The target was an amniote fibroblast growth factor, a member of a family of signalling proteins. The site addressed by the 81-residue helical minibinder was a surface of strands and connecting loops, on which exposed hydrophobic side chains lay among polar and charged groups.

Target sequence: MRRRLWLGLVWLLLAQEPDAPTALRRVRNYPHLEGDVRWRRLFSSTHFFLRVDPTGRVQGTRWRHSLESVVEIRSVRVGVVVIKAAYSGFYVAMNRRGRLYGSRVYTVDCRFQERIEENGYNTYAALRWRHHGQPMFLALDRRGAPRPGGRTQRHHLSTHFLPVLVS

Starting binder sequence: QDDFDRREFEALARAIDRFEDGDDGDDALERARLKVMRKMIQRLKRMIASGASPRDLAPYFRKLRTIYQNVLFERALRRAQ

A model of the two together, with the target as the first chain:
């Protein structure tokens, strides 16, 4: 029953792509990616679940069962992941200026360095972009809003996430 | 080799070994999961001693990490109550 709902949503997203052969080709043309695919919710140390809303805005929610907080985390190489909102198909992305956003297209902005920190939480640093030579991290502040990447630090709890099983 | 990092495993094993018991009686599930994780650590240590490759170790390490991160999540939810 749940598997049918998931497959139906995937089919619906694929059928809505304006250039379906190109979009399908990009998804299908990563056959050599070695890594797991994980379905998770990302829970921040600030007690919000990462969510991408229907307009592609990256936000936090306290709603544990929100469908918009379900993400696909795919390893594209050792320590490098792509995070995609499972229902809307938006990739979590960070641009050169450190803004978090949802991208409909897979780009370099969508790649993050995933690390497990000593407290057991993960951090996600933008792979391509830095701020004054410092890495910029996926972060949710104490209000559940995305923190600009230029105002993030590896050891600040706003950058710490637990990838939680979807149940 | 790329899927398993021995230093990360050793750090995780130390963190689990030092993990405080949770609230008395209120968290028997957490204690049971800690027992399972400690057994998984011993299995990984035996596999390493037997010469298992990083590729063979990676699935077990990922499972251990997943279980631990869910224990941390459940504890974080309880402490916020």
């Amino acid at each position: 029953m749940r598997r049918r709902l998931w497959l139906g949503l995937v089919w619906l997203l694929l059928a809505q792509e304006p250039d379906a052969p190109t979009a399908l080709r990009r998804v299908r043309n990563y056959p050599h990616l070695e890594g797991d695919v994980r379905w998770r919710r990302l829970f921040s140390s600030t007690h919000f679940f990462l969510r991408v809303d229907p307009t592609g805005r990256v936000q936090g929610t306290r709603w544990r069962h929100s469908l918009e907080s379900v993400v696909e985390i795919r390893s594209v190489r050792v320590g490098v992941v792509v995070i995609k909102a499972a229902y809307s198909g938006f990739y979590v992305a960070m641009n050169r200026r450190g803004r978090l956003y949802g991208s409909r297209v897979y780009t370099v902005d969508c790649r993050f360095q995933e690390r497990i920190e000593e407290n057991g939480y993960n951090t996600y640093a933008a792979l391509r972009w830095r701020h004054h030579g410092q890495p910029m991290f996926l972060a949710l502040d104490r209000r559940g809003a995305p923190r600009p990447g230029g105002r993030t630090q590896r050891h600040h709890l706003s950058t710490h996430f637990l990838p939680v099983l979807v149940s | 080799q790329d899927d398993f990092d021995r230093r990360e495993f050793e750090a995780l094993a130390r963190a689990i070994d030092r993990f405080e018991d949770g609230d008395d009686g209120d968290d028997a599930l957490e204690r049971a999961r800690l027992k399972v994780m400690r057994k998984m650590i011993q299995r990984l240590k035996r596999m390493i001693a037997s010469g298992a490759s990083p590729r063979d170790l990676a699935p077990y390490f990922r499972k251990l990490r997943t279980i631990y991160q869910n224990v941390l999540f459940e504890r974080a939810l309880r402490r916020a109550q």

In the starting design, most of the interface came from the binder's third helix. Its Gln69 hydrogen-bonded to the target's Asn122 and Gly120 backbone, while its Leu72 and Phe73 covered a patch that included the target's Phe43, Phe49, Tyr121, Leu162 and Val164. The binder's Arg62 formed a salt bridge with target Asp36, and its Glu8 and Arg65 lay against target Ile116. All structures and effects described here were predicted computationally, and none was checked by experiment. Each variant was compared with the parent sequence, the best design available at that point.

In the F73Y variant, predicted binding was about as strong as in the parent sequence. The tyrosine in the third helix kept the phenylalanine's contacts with target Phe43, Phe49 and Val164, but lost that with target Arg64 as the binder shifted. The shared aromatic ring probably did the useful work, and the mutation was not retained.

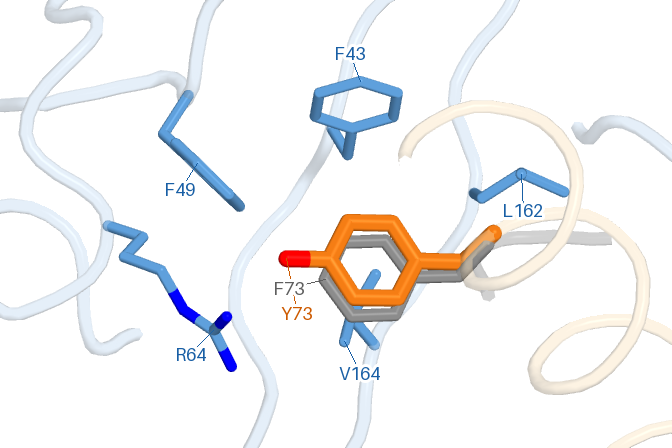
F73Y, with the old side chain in gray, the new one in orange, and target residues including Phe43, Phe49 and Val164 in blue. In every panel, a dashed line is a polar contact in that particular model; the text follows the consensus of the predictions, so the two can differ.

The A80H mutant was expected to bind much as the parent sequence did. Near the end of the third helix, alanine had only grazed target His47, whereas histidine lay against it and formed a hydrogen bond. The binder moved, and its Gln1 and Tyr68 reached target Asp36 and Gly120, respectively. These additions brought no clear benefit and were not carried forward.

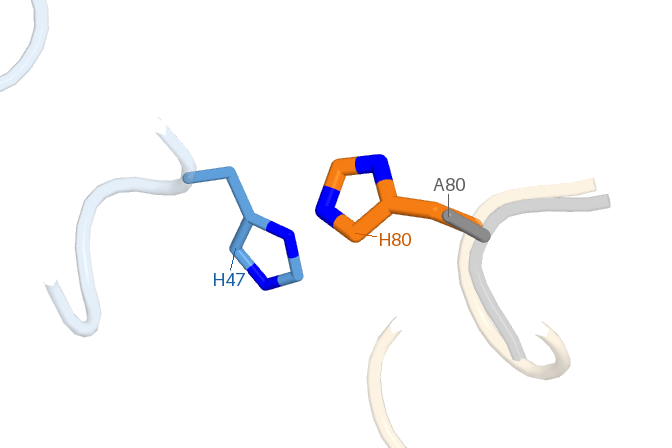
A80H beside target His47.

D2T also left predicted affinity essentially as it was. Aspartate in the binder's N-terminal loop had brushed target Val78, and threonine made no persistent contact. There was apparently little to lose here, and the parent sequence stood.

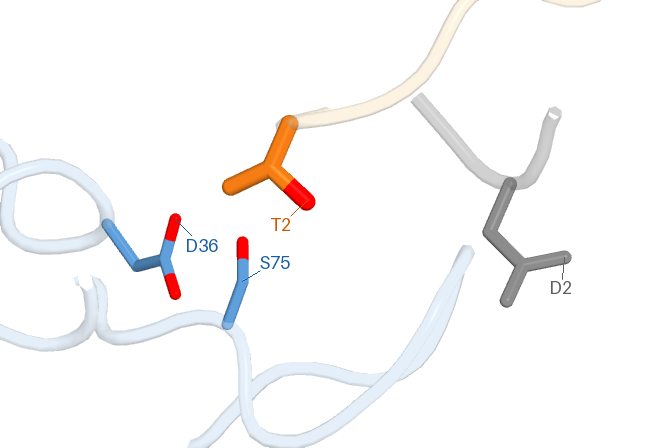
D2T with target Asp36 and Ser75.

In the Q69N/L72V variant, modelled binding was far weaker than in the parent sequence. Both mutations shortened side chains in the third helix. Gln69 had hydrogen-bonded to the target's Gly120 backbone and Asn122 while resting on Leu162 and Pro163; asparagine made only a hydrogen bond to the Pro163 backbone. Valine kept the leucine's contacts with target Tyr121 and Leu162 but not Gly120, and the binder repositioned. Lost reach was a plausible cause, although the two mutations could not be separated. The pair was discarded.

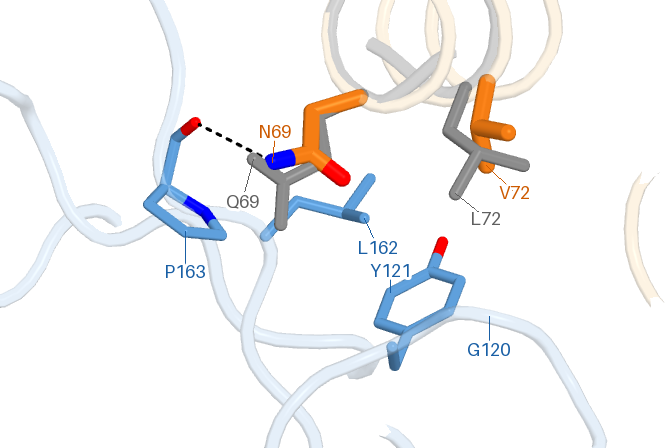
Q69N and L72V with target Gly120, Tyr121, Leu162 and Pro163.

The N70Q mutant was predicted to bind more tightly than the parent sequence. Asparagine in the third helix had scarcely reached target Val164 and Leu165. In a shifted pose, glutamine lay against Leu165 and hydrogen-bonded to its backbone. The extra methylene probably brought the same amide group within range of the target. This variant became the parent sequence.

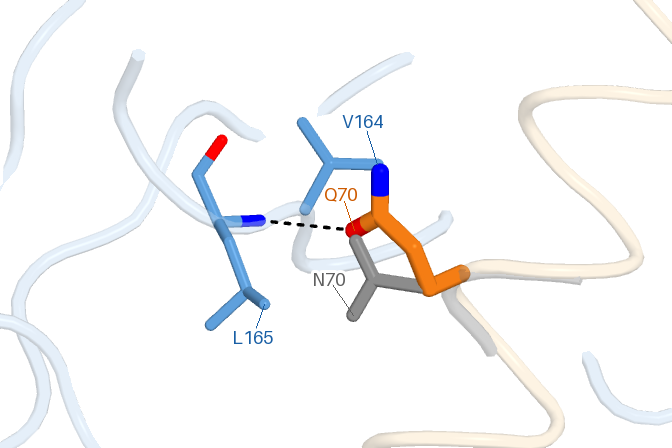
N70Q with target Val164 and Leu165.

E8Q made no appreciable difference to computed affinity. Glutamate in the first helix had rested on target Ile116, while glutamine only skimmed Ile116 and Arg115. The binder shifted, bringing its Arg65 near the similarly charged target Arg38. The negative charge at position 8 appeared dispensable, but removing it offered nothing and Glu8 was kept.

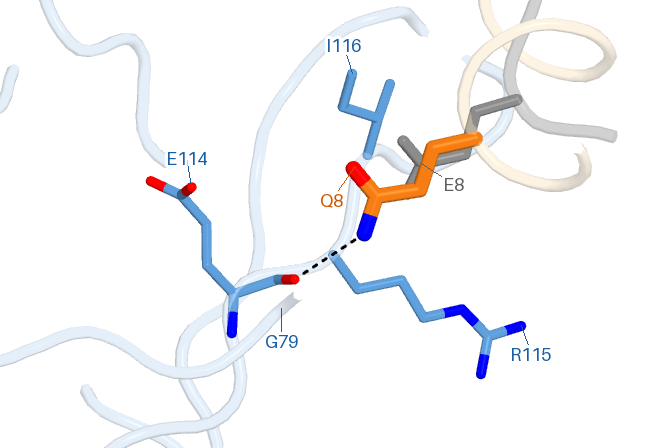
E8Q with target Glu114, Arg115 and Ile116.

In the A11T/L29E variant, the predicted interaction was stronger than in the parent sequence. Ala11 in the first helix had made no lasting contact, whereas threonine fitted against target Ile116 and Glu118. Position 29, in the second helix, had no stable target contact as either leucine or glutamate.

As the pose changed, more of the first helix engaged: Glu8 hydrogen-bonded to the backbone of target Ile116, Leu12 met its side chain, and Arg14 formed a salt bridge with target Glu118. The binder's Arg65 left Ile116. A small branched side chain at position 11 may have helped seat the helix, but neither mutation was tested alone, and an indirect effect of L29E remained possible. Both passed into the new parent sequence.

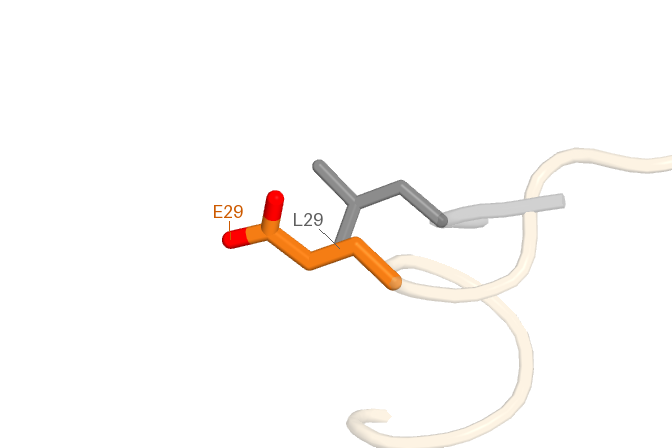
L29E, with no target residue near enough to be drawn.

The T11Y mutant was expected to bind less tightly than this parent sequence. Tyrosine still touched target Glu118 but lost the threonine's contact with Ile116. The binder moved, and the salt bridges from its Arg14 and Arg18 to Glu118 disappeared. The bulky ring probably displaced the first helix from the position that allowed those pairings, so Thr11 was kept.

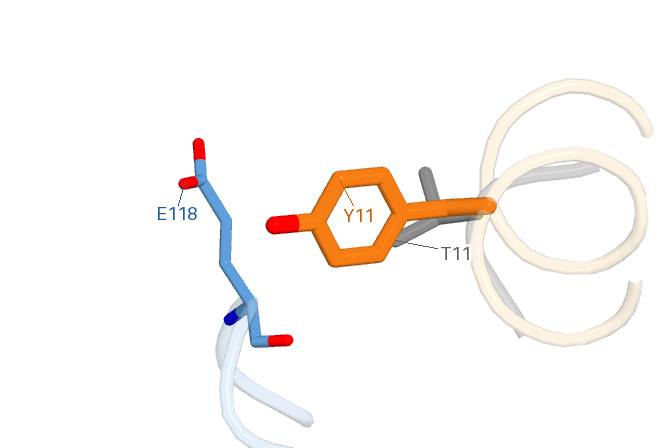
T11Y beside target Glu118.

E8Q combined with P59R left predicted affinity about the same. Gln8 preserved the glutamate's contact and backbone hydrogen bond with target Ile116 and also touched Arg115, consistent with either side chain being able to accept a hydrogen bond. In the third helix, Arg59 gave up the proline's contact with target His32 at no evident net cost. Neither mutation was adopted.

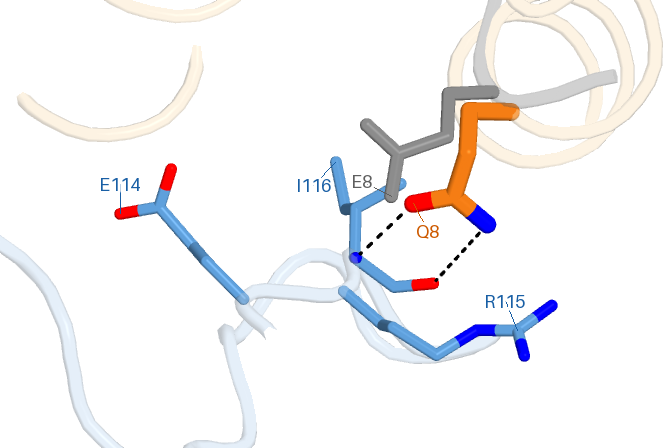
E8Q with target Glu114, Arg115 and Ile116.

In the D56E variant, modelled binding matched that of the parent sequence. Neither acidic residue in the third helix held a contact with the target, although the binder shifted and its Lys63 met target Leu14. A conservative exchange outside the interface would be expected to matter little, and it was not kept.

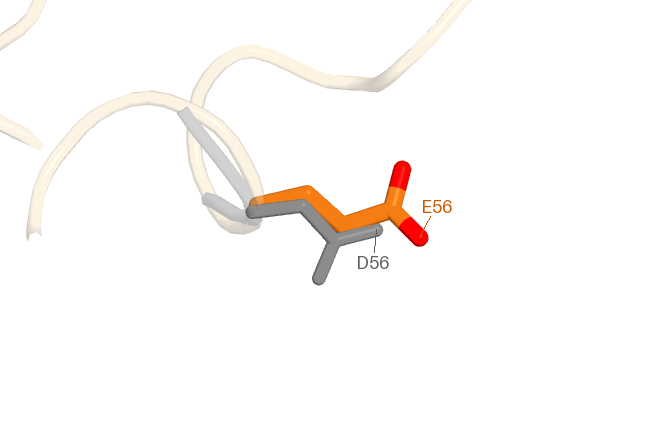
D56E, with no target residue within drawing range.

The D56E/L77E mutant was likewise predicted to bind about as well as the parent sequence. Position 56 again stayed clear of the target. Late in the third helix, Leu77 had lain against target Phe43; glutamate instead formed a salt bridge with target Arg64, while the binder's Ala76 took up contact with Phe43. The exchange of a hydrophobic contact for an ionic one appeared roughly even, and the parent sequence remained.

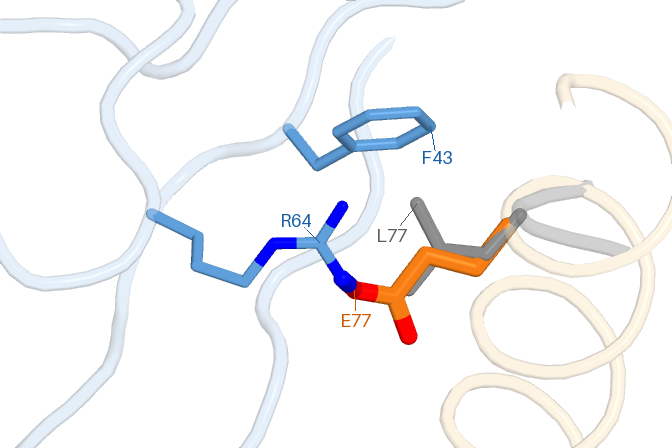
L77E with target Phe43 and Arg64.

K63E had no clear effect on computed affinity. Lysine in the third helix had made only glancing contact with target Pro31. After a change of pose, glutamate touched target Gly8, and the binder's Arg33 reached target Leu5. These contacts with the target's N-terminal segment seemed incidental, and the charge reversal was not retained.

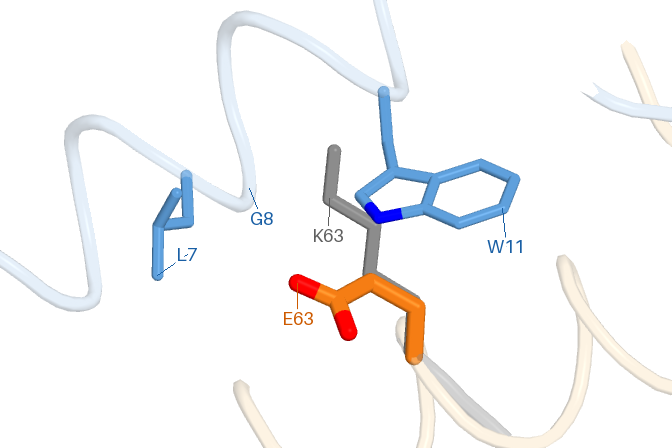
K63E with target Leu7, Gly8 and Trp11.

In the R65E variant, predicted binding was about as strong as in the parent sequence. Arg65 in the third helix had sat near target Arg38, a potentially repulsive arrangement. Glutamate formed no salt bridge there and only grazed target Ile116 and Asn122. The binder shifted so that its Arg62 approached Arg38 instead, which may have offset any relief. Arg65 was kept.

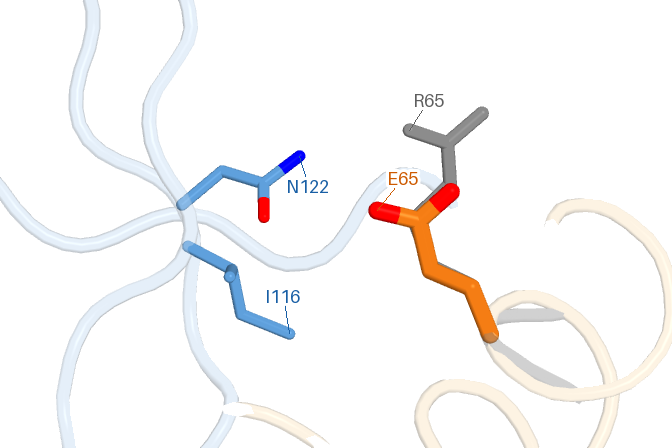
R65E with target Ile116 and Asn122.

The D3S/L64R mutant was expected to bind more weakly than the parent sequence. Asp3 in the N-terminal loop had hydrogen-bonded to target Ser75, whereas serine merely brushed Val78. The binder's position 64, in the third helix, made no persistent target contact before or after. The lost hydrogen bond may have mattered, but replacing a leucine with a charged residue could also have disturbed the binder's own core. The causes could not be distinguished, and both mutations were dropped.

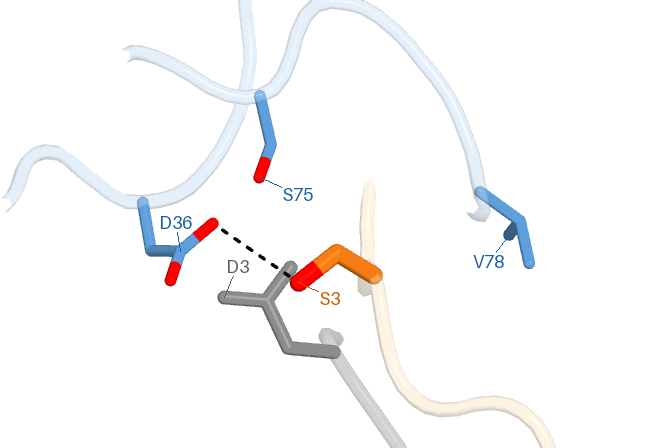
D3S with target Asp36, Ser75 and Val78.

R62H together with A80S left predicted affinity essentially unchanged. In the third helix, histidine lost the arginine's contact with target Gly35, and serine, like alanine, only skimmed target His47. In the shifted pose, the binder's Arg65 moved away from target Arg38, met Ile116 and hydrogen-bonded to Asn122. These apparently favorable changes gave no net gain, and the pair was not adopted.

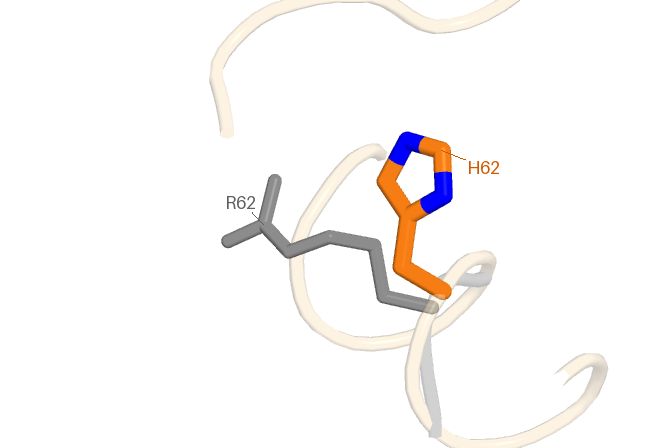
R62H, with no target residue close enough to appear.

In the L12G/Q69K variant, the modelled interaction was far weaker than in the parent sequence. Glycine removed most of the contact that Leu12 in the first helix had made with target Ile116. Lys69 still hydrogen-bonded to the target's Gly120 backbone and Asn122 and touched Pro163, but lost Leu162. The binder also moved, losing the hydrogen bond from its Glu8 to the Ile116 backbone and the contact between its Leu72 and target Tyr121.

Glycine tends to destabilize helices, and lysine brings a charge that is costly to bury, so either mutation could have contributed. Hydrogen bonds from position 69 were evidently not sufficient on their own. Neither mutation was kept.

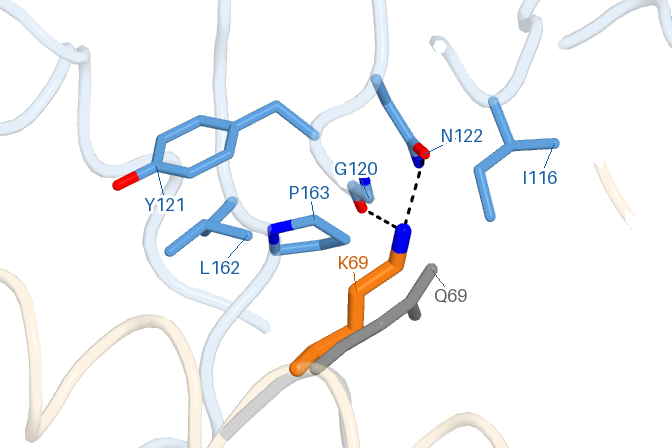
Q69K with target Ile116, Gly120, Tyr121, Asn122, Leu162 and Pro163.

The F73Y mutant, now made in the parent sequence carrying A11T, L29E and N70Q, was again predicted to bind about equally well. Despite a shift in pose, tyrosine contacted target Phe43, Phe49 and Val164 just as phenylalanine had. The hydroxyl appeared to be tolerated but unproductive, and Phe73 stayed.

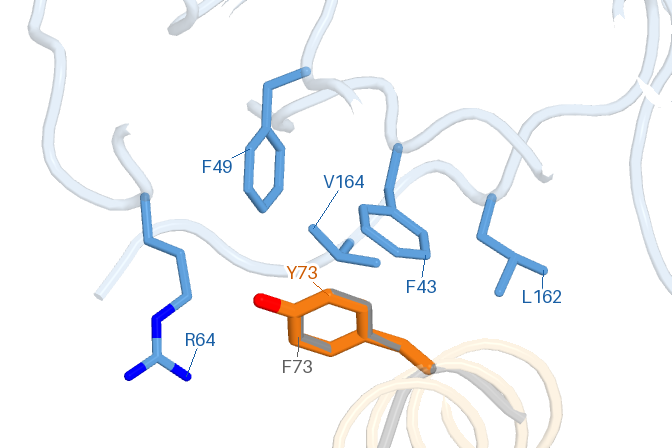
F73Y with target Phe43, Phe49, Arg64, Leu162 and Val164.

E8Q paired with P59V did not appreciably alter computed affinity. Gln8 maintained the contact and backbone hydrogen bond with target Ile116, while Val59 lost the proline's contact with target His32. As the binder shifted, its Arg65 regained Ile116 and its Thr66 lost a hydrogen bond to target Arg40. These changes were apparently minor or compensating, and the parent sequence was retained.

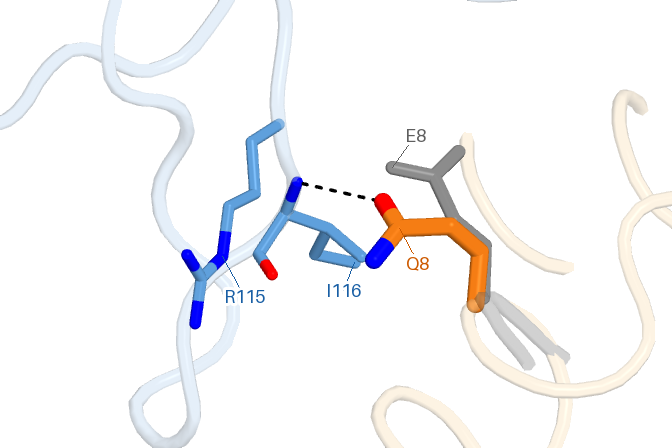
E8Q with target Arg115 and Ile116.

The best design overall carried A11T, L29E and N70Q. It was predicted to bind far better than the starting design, and its interface was modelled with confidence.

Final binder sequence: QDDFDRREFETLARAIDRFEDGDDGDDAEERARLKVMRKMIQRLKRMIASGASPRDLAPYFRKLRTIYQQVLFERALRRAQ

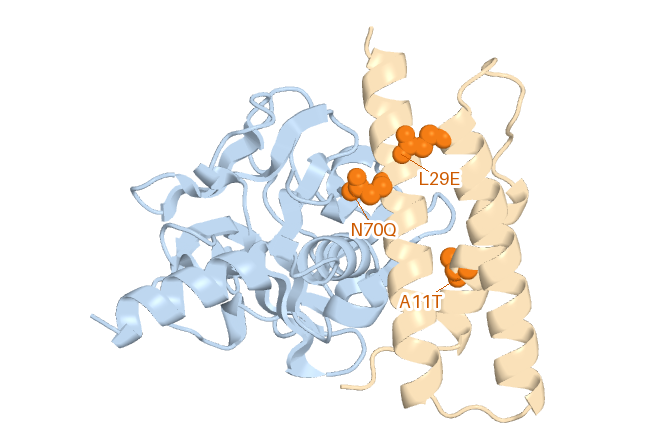
The final complex, with the target in pale blue, the binder in pale orange, and side chains that differ from the start as orange spheres.

Taken together, the predictions favored a binder that engaged this target through two helices. On the third helix, they favored glutamine at position 69, reaching the target's Gly120 backbone and Asn122, and glutamine over asparagine at position 70, against target Leu165. The neighboring hydrophobic surface suited leucine at position 72, on target Tyr121 and Leu162, and either phenylalanine or tyrosine at position 73, on target Phe43, Phe49 and Val164. On the first helix, the favored arrangement placed a compact threonine at position 11 and leucine at position 12 against target Ile116, with glutamate or glutamine at position 8 bonding to its backbone. Arg14 and Arg18 of the binder complemented the charge of target Glu118.

The predictions disfavored a bulky aromatic residue at position 11. They also argued against shortening residues 69 and 72 together, combining glycine at 12 with lysine at 69, and replacing Asp3 and Leu64 with serine and arginine, although individual effects within those pairs remained unresolved. The substitutions tried at binder positions 2, 56, 59, 62, 63, 65, 77 and 80 made little predicted difference, even where they added a hydrogen bond or salt bridge. The models thus favored preserving the close fit at target Ile116, Glu118 and the surface from Gly120 to Asn122 and Leu162 to Leu165 over adding contacts at the margins.